Q: A phenylalanine on a loop stands out in this site on the DUF4158 domain-containing protein from Paraclostridium bifermentans. How does the 77-residue minibinder meet it?

The target: MKKVLTQEELSKFFTPTEDEITFAKSEVKGDLNVFSFLIYLKTFQALNYFPMVDEIPISLIRHMKEILHIRKR

The starting binder: MSKSSKKNMKEFRKILKEFGFDPSDIPKAIAALASGKKSKKAFKKMSKKERKIARKIINLIKRFAKENLIDYILSYL

Predicted structure:
Amino acid sequence: MKKVLTQEELSKFFTPTEDEITFAKSEVKGDLNVFSFLIYLKTFQALNYFPMVDEIPISLIRHMKEILHIRKR
Amino acid sequence: MSKSSKKNMKEFRKILKEFGFDPSDIPKAIAALASGKKSKKAFKKMSKKERKIARKIINLIKRFAKENLIDYILSYL
Repeated sequence: MKKVLTQEELSKFFTPTEDEITFAKSEVKGDLNVFSFLIYLKTFQALNYFPMVDEIPISLIRHMKEILHIRKR
Repeated sequence: MSKSSKKNMKEFRKILKEFGFDPSDIPKAIAALASGKKSKKAFKKMSKKERKIARKIINLIKRFAKENLIDYILSYL
């Protein structure tokens, strides 16, 4: 996985759906656990393998944080 | 790679071998499972074998996230 993902790649491949967020919340407890679960879920869906933790780009972490932040009211 | 990550990767490979499942098909099965009960059309397309594999992979995702990612994420938050 490259170190920096484009906004197109983040939007297209790494944005969880509302159903996926609901699913994550049903599988794990706590915002950090949901956040971590969704990162691995989306990376596995995109890559067909489990990346090493240091292969996960900071841009993906920030993207997921923004998505989940927007969804919290 | 940590010993925990190597153990989880070995389990992943065993699951694929045991069920004879092509790795390229697993992301679709997981997407269908994650869509849940609201997407009955996608769920109906899943075989019983695919549902079982998808559940096992979901359980591995939970373990990878808990064991490997939380500490990494905390360093960036």

A: That is target Phe50, which touches binder helices 1 and 4. Helix 4 also runs along a largely hydrophobic target surface that includes Leu32, Phe37 and Tyr40, while helix 2 meets target Phe23 and Phe44. All structures and binding changes here are computed, not measured, and reflect how a prediction model rates each variant's interface.

Q: The first trial makes the binder substitutions Met1→Asn, Pro27→Val and Ala34→Val. What happens?

A: Predicted binding is improved, and this becomes the baseline, the design that later trials build on. In helix 2, Val27 trades target Asn48 for Phe44, and Val34 reaches target Asp19 and Glu20 as well as Phe23. Residue 1 lets go of target Met52. Fuller packing by the valines may help, though no substitution is tested alone.

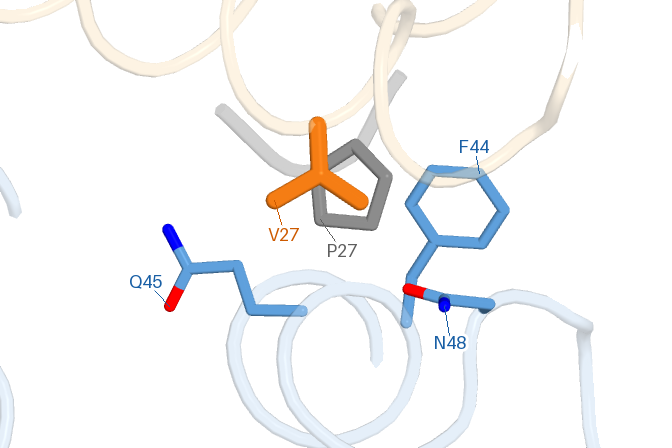
Pro27→Val, with the old side chain gray, the new one orange, and target Phe44, Gln45 and Asn48 blue. Dashes in these pictures mark polar contacts in a single prediction; the text follows the consensus of the predictions, so the two can differ.

Q: What about Leu33→Val, Arg55→Tyr and Ile70→Leu?

A: The set is predicted to be neutral, so the baseline stays. In helix 4, Tyr55 gives up the salt bridge to target Glu27, and Leu70 keeps the contact with target Leu32. Val33 sits more firmly against target Phe23. The salt bridge is either dispensable or compensated for.

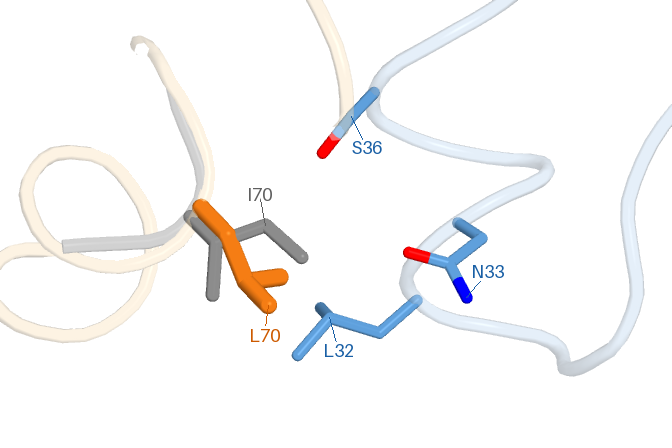
Ile70→Leu beside target Leu32, Asn33 and Ser36.

Q: And Ala29→Ile, Ile58→Val and Ile70→Arg?

A: Predicted binding is essentially unchanged, and none is kept. Position 29 makes no lasting target contact either way. Val58, in helix 4, still reaches target Phe23, Glu27 and Phe37 despite being smaller. Arg70 stays against target Leu32, plausibly through its hydrocarbon stem.

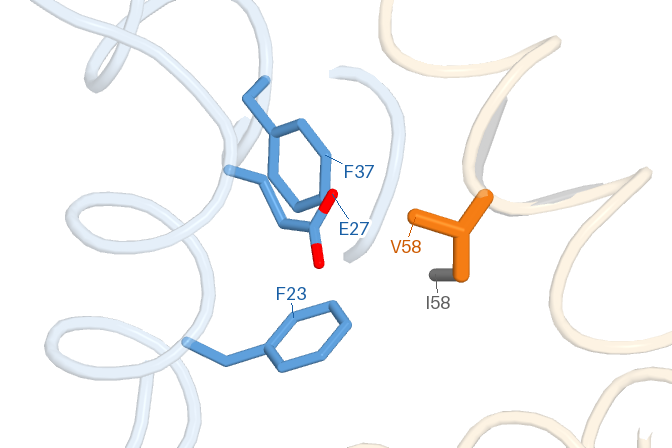
Ile58→Val with target Phe23, Glu27 and Phe37.

Q: How do Asn1→Ser, Ser5→Thr and Tyr76→Ile fare?

A: The modelled interaction gets stronger, and all three carry forward. In helix 1, Thr5 rests on target Met52, which serine only grazes, so its extra methyl group may contribute. Ile76 retains the tyrosine's contact with target Ile58, and Ser1 has no stable partner.

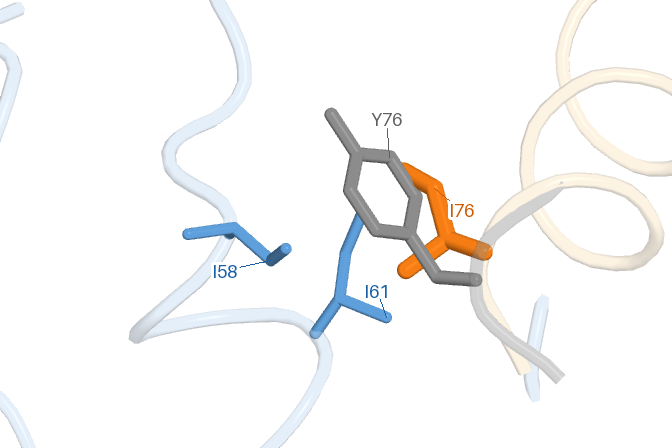
Tyr76→Ile near target Ile58 and Ile61.

Q: What comes of Ile30→Lys, Arg55→Tyr, Leu60→Phe and Ala65→Pro?

A: Predicted binding is greatly reduced, and the baseline stands. The variant cannot be placed reliably, so only the old contacts offer clues: Ile30 meets target Phe44, Leu60 target Phe50, and Ala65 target Ser36. Lysine would bring charge to an aromatic patch, and proline, lacking a backbone NH, could disrupt helix 4.

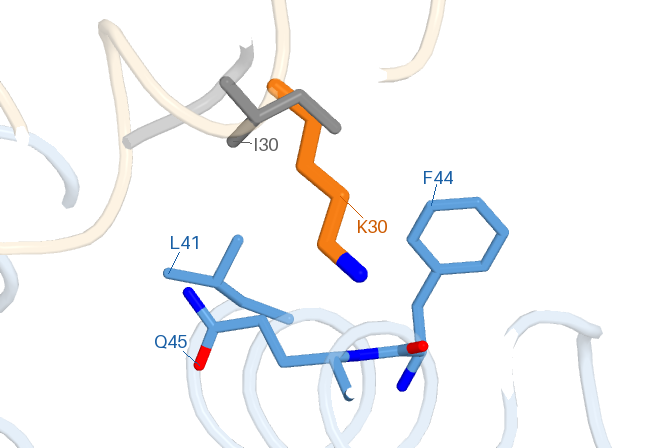
Ile30→Lys, laid onto the baseline pose, with target Leu41, Phe44 and Gln45.

Q: What do Asn8→Leu, Ile58→Val and Ile73→Leu do?

A: They are predicted to improve binding and join the baseline. In helix 4, Leu73 keeps target Leu32 and Phe35 and adds Ser36, Ile39 and Ile61. Leucine branches farther from the backbone than isoleucine, which may suit this hydrophobic patch. Val58 preserves its contacts and Leu8 has no steady ones, though either could still contribute.

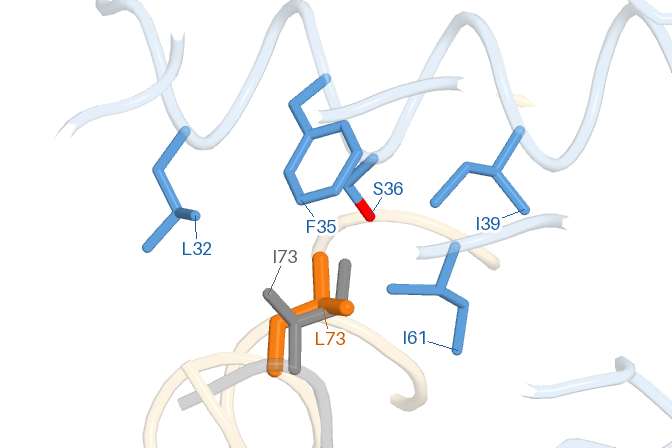
Ile73→Leu among target Leu32, Phe35, Ser36, Ile39 and Ile61.

Q: How about Leu33→Ala, Arg55→Val, Leu60→Lys and Leu74→Phe?

A: This trial is predicted to be strongly deleterious and is dropped. No trustworthy complex emerges. In the baseline, the three leucines touch target Phe23, Phe50 and Leu32 respectively, and Arg55 pairs with target Glu27. Shrinking one hydrophobic side chain, charging another and removing the salt bridge may together be too much.

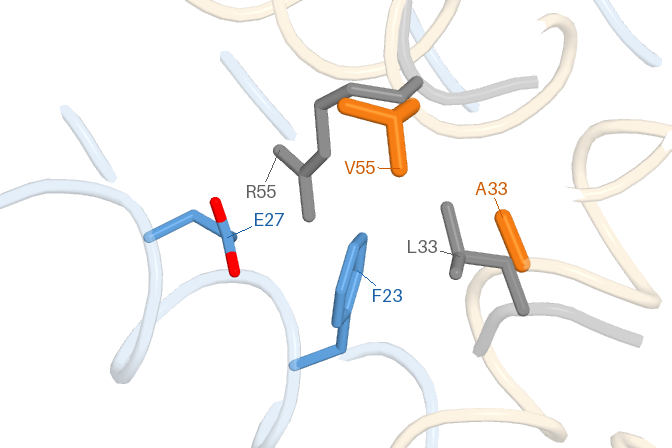
Leu33→Ala and Arg55→Val with target Phe23 and Glu27.

Q: And Ile61→Val, Lys62→Glu and Leu69→Val, all in helix 4?

A: The modelled interaction gets far weaker, with no dependable binding geometry, so the baseline holds. Lys62 normally forms a salt bridge with target Glu27 and hydrogen-bonds to its backbone; glutamate would probably repel it. The valines also shorten side chains that flank target Tyr40, so the blame cannot be assigned to one substitution.

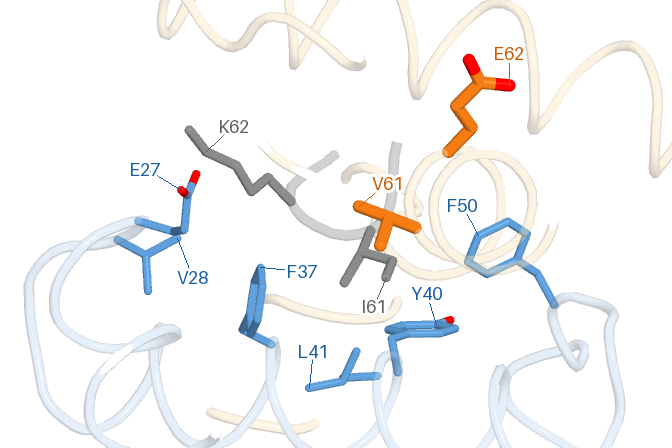
Ile61→Val and Lys62→Glu, laid onto the baseline pose, with target Glu27, Val28, Phe37, Tyr40, Leu41 and Phe50.

Q: In helix 2, what follows from Val27→Leu, Ile30→Val and Val34→Leu?

A: They are predicted to impair binding and are not kept. Leu27 has the same partners as before, but Val30 loses target Phe44 and only brushes Leu41. Leu34 keeps target Phe23 while exchanging Asp19 and Glu20 for Leu41. All remain hydrophobic, which suggests a problem of shape.

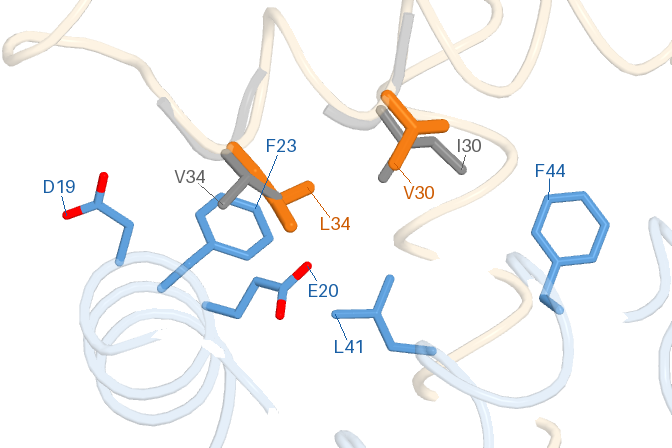
Val34→Leu and Ile30→Val with target Asp19, Glu20, Phe23, Leu41 and Phe44.

Q: What about Ser24→His, Ile61→Trp, Phe64→Val and Tyr72→Ile?

A: Predicted binding is sharply reduced, leaving the baseline in place. Trp61 adds target Phe44 to its contacts, while binder Ile30 and Ile57 lose it, so the bulky ring may crowd its neighbours. Val64 still meets target Tyr40 and Phe50, but without an aromatic face. His24 stays peripheral, and Ile72 gains partners, showing that extra contacts need not mean a better fit.

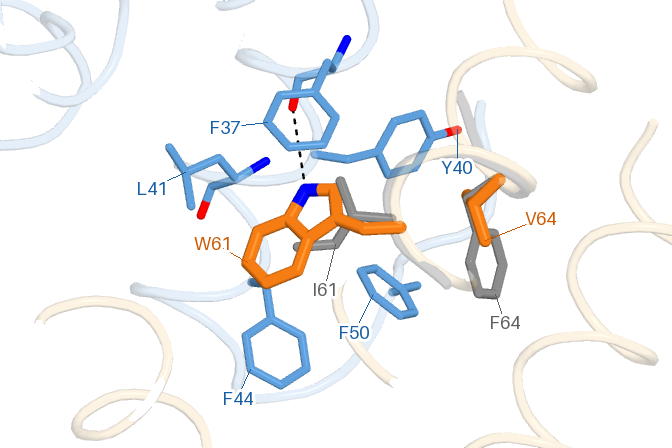
Ile61→Trp and Phe64→Val with target Phe37, Tyr40, Leu41, Phe44 and Phe50.

Q: How does the binder respond to Pro23→Gln, Arg55→Tyr, Ala65→Arg and Leu74→Asn?

A: These are predicted to impair binding severely and are discarded. The variant's placement is too uncertain to read. Baseline Ala65 lies close against target Ser36, with a backbone hydrogen bond, so arginine may not fit. Asn74 also replaces a hydrophobic partner of target Leu32.

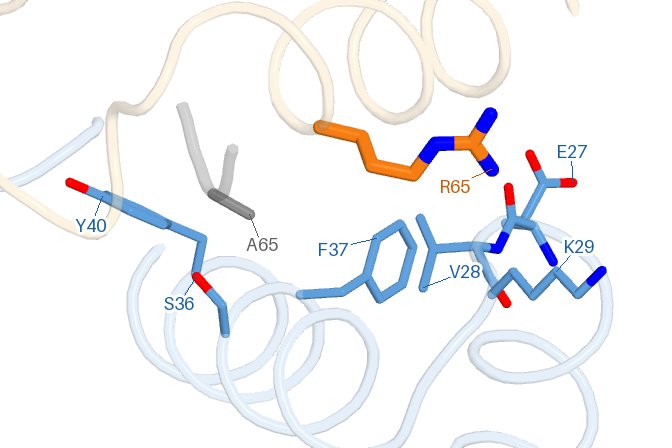
Ala65→Arg, laid onto the baseline pose, with target Glu27, Val28, Lys29, Ser36, Phe37 and Tyr40.

Q: And Phe12→Lys with Pro23→Gln?

A: The modelled interaction becomes much weaker, so neither stays. In helix 1, Phe12 lies against target Phe44, Tyr49 and Phe50. Lys12 loses Tyr49, and both new residues hydrogen-bond to the backbone of target Asn48. Those bonds probably cannot repay placing a charge among aromatic rings, although losing the proline may also matter.

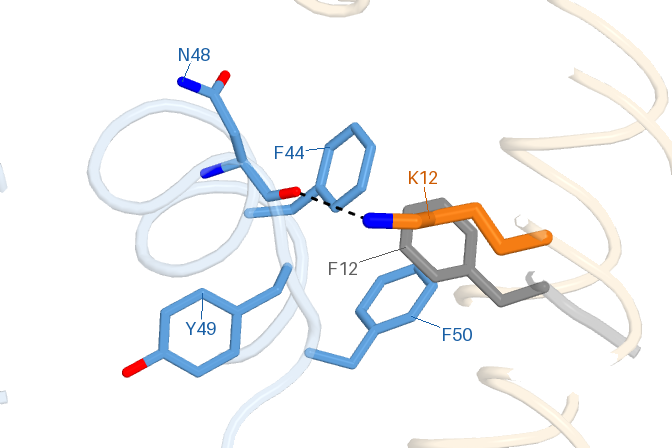
Phe12→Lys with target Phe44, Asn48, Tyr49 and Phe50.

Q: What happens with Lys38→Ser and Ile70→Arg?

A: The pair is predicted to be beneficial and enters the baseline. In helix 2, Ser38 replaces a salt bridge to target Asp19 with a hydrogen bond. Arg70 leaves target Ser36 but keeps Leu32 and hydrogen-bonds to Asn33, a reasonable match for a long side chain with a polar tip. It also appears in an earlier neutral trial, so any benefit may depend on context.

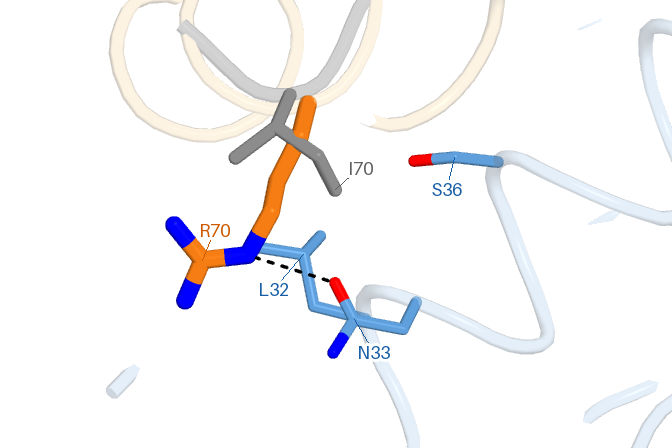
Ile70→Arg beside target Leu32, Asn33 and Ser36.

Q: What of Thr5→Val, Ile30→Val and Leu74→Glu?

A: Predicted binding stays about the same, and the baseline is retained. Val5 still touches target Met52, and Glu74 target Leu32. Val30 again loses target Phe44, which suggests that this loss alone does not explain the earlier helix 2 setback.

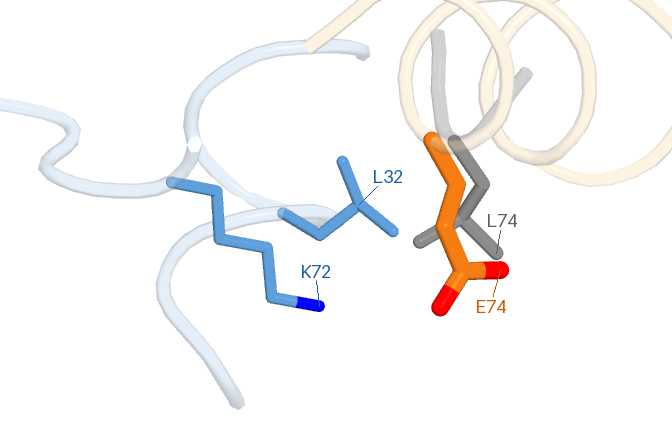
Leu74→Glu with target Leu32 and Lys72.

Q: How do Ser2→Lys, Ser4→Ala, Leu16→Gln and Pro23→Ala turn out?

A: Predicted binding is reduced, and they are set aside. The contacts do not explain it well: Lys2 settles against target Met52, Ala23 keeps target Asn48, and positions 4 and 16 have no stable target partner. Leu16 or Pro23 might support the binder's own fold.

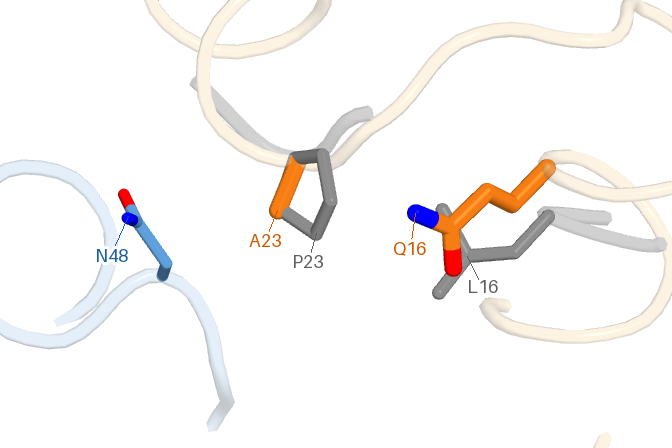
Pro23→Ala and Leu16→Gln with target Asn48.

Q: And Met9→Arg, Ala29→Ile, Leu33→Phe and Gly36→Ala?

A: The modelled interaction strengthens, and all four are kept. In helix 1, Arg9 leaves target Pro51, retains Met52, hydrogen-bonds to the Phe50 backbone and forms a salt bridge with Glu55. Phe33 offers a ring to target Phe23, while Ile29 and Ala36 make no lasting contact. The new polar bonds may outweigh binder Ile30 and Ile57 losing target Phe44, but their effect is not isolated.

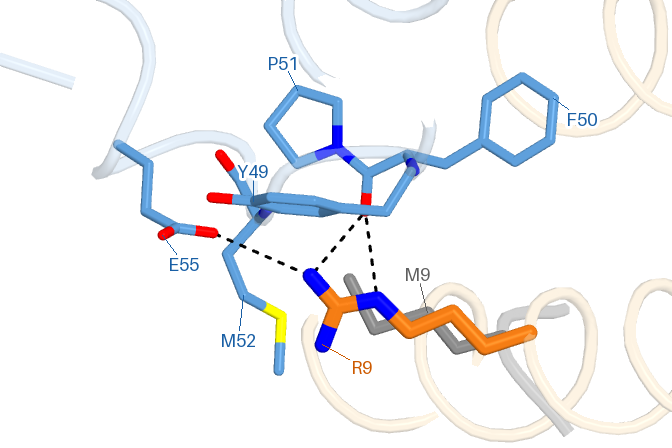
Met9→Arg with target Tyr49, Phe50, Pro51, Met52 and Glu55.

Q: Which design is best overall?

A: That one, with predicted binding far better than at the start and a confidently modelled interface. Its sequence is: SSKSTKKLRKEFRKILKEFGFDPSDIVKIIAAFVSAKSSKKAFKKMSKKERKIARKIVNLIKRFAKENLRDYLLSIL

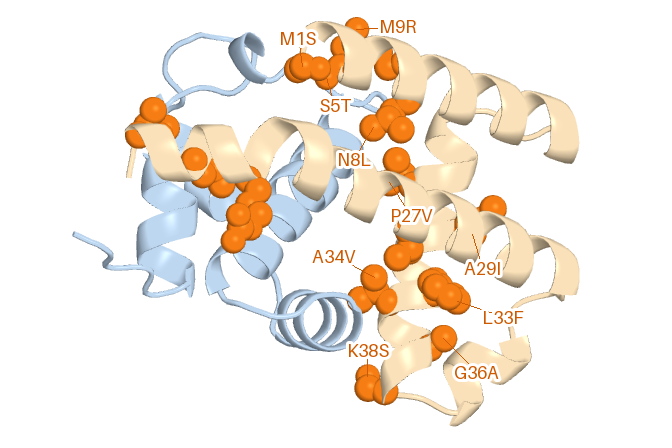
The final complex, with the target pale blue, the binder pale orange, and side chains that differ from the start as orange spheres.

Q: What does this target want from a binder?

A: The predictions favor a hydrophobic face on helix 4: Val58, Ile61 and Phe64 against the target's aromatic rings, a small Ala65 beside target Ser36, and Leu69 and Leu73 around target Ile39. They also favor an aromatic Phe12 against target Phe44 and Phe50, with compact valines at binder positions 27 and 34. Around that core, the preferred design has long, basic side chains: Lys62 for target Glu27, Arg9 for target Glu55 and Arg70 for target Asn33.

Because the substitutions come in groups, the warnings are inferences. The predictions argue against lysine at binder positions 12, 30 and 60, an acid at 62, tryptophan at 61, and proline or a bulky side chain at 65. They favor snug nonpolar packing in the middle, with charges placed where the target offers a polar partner.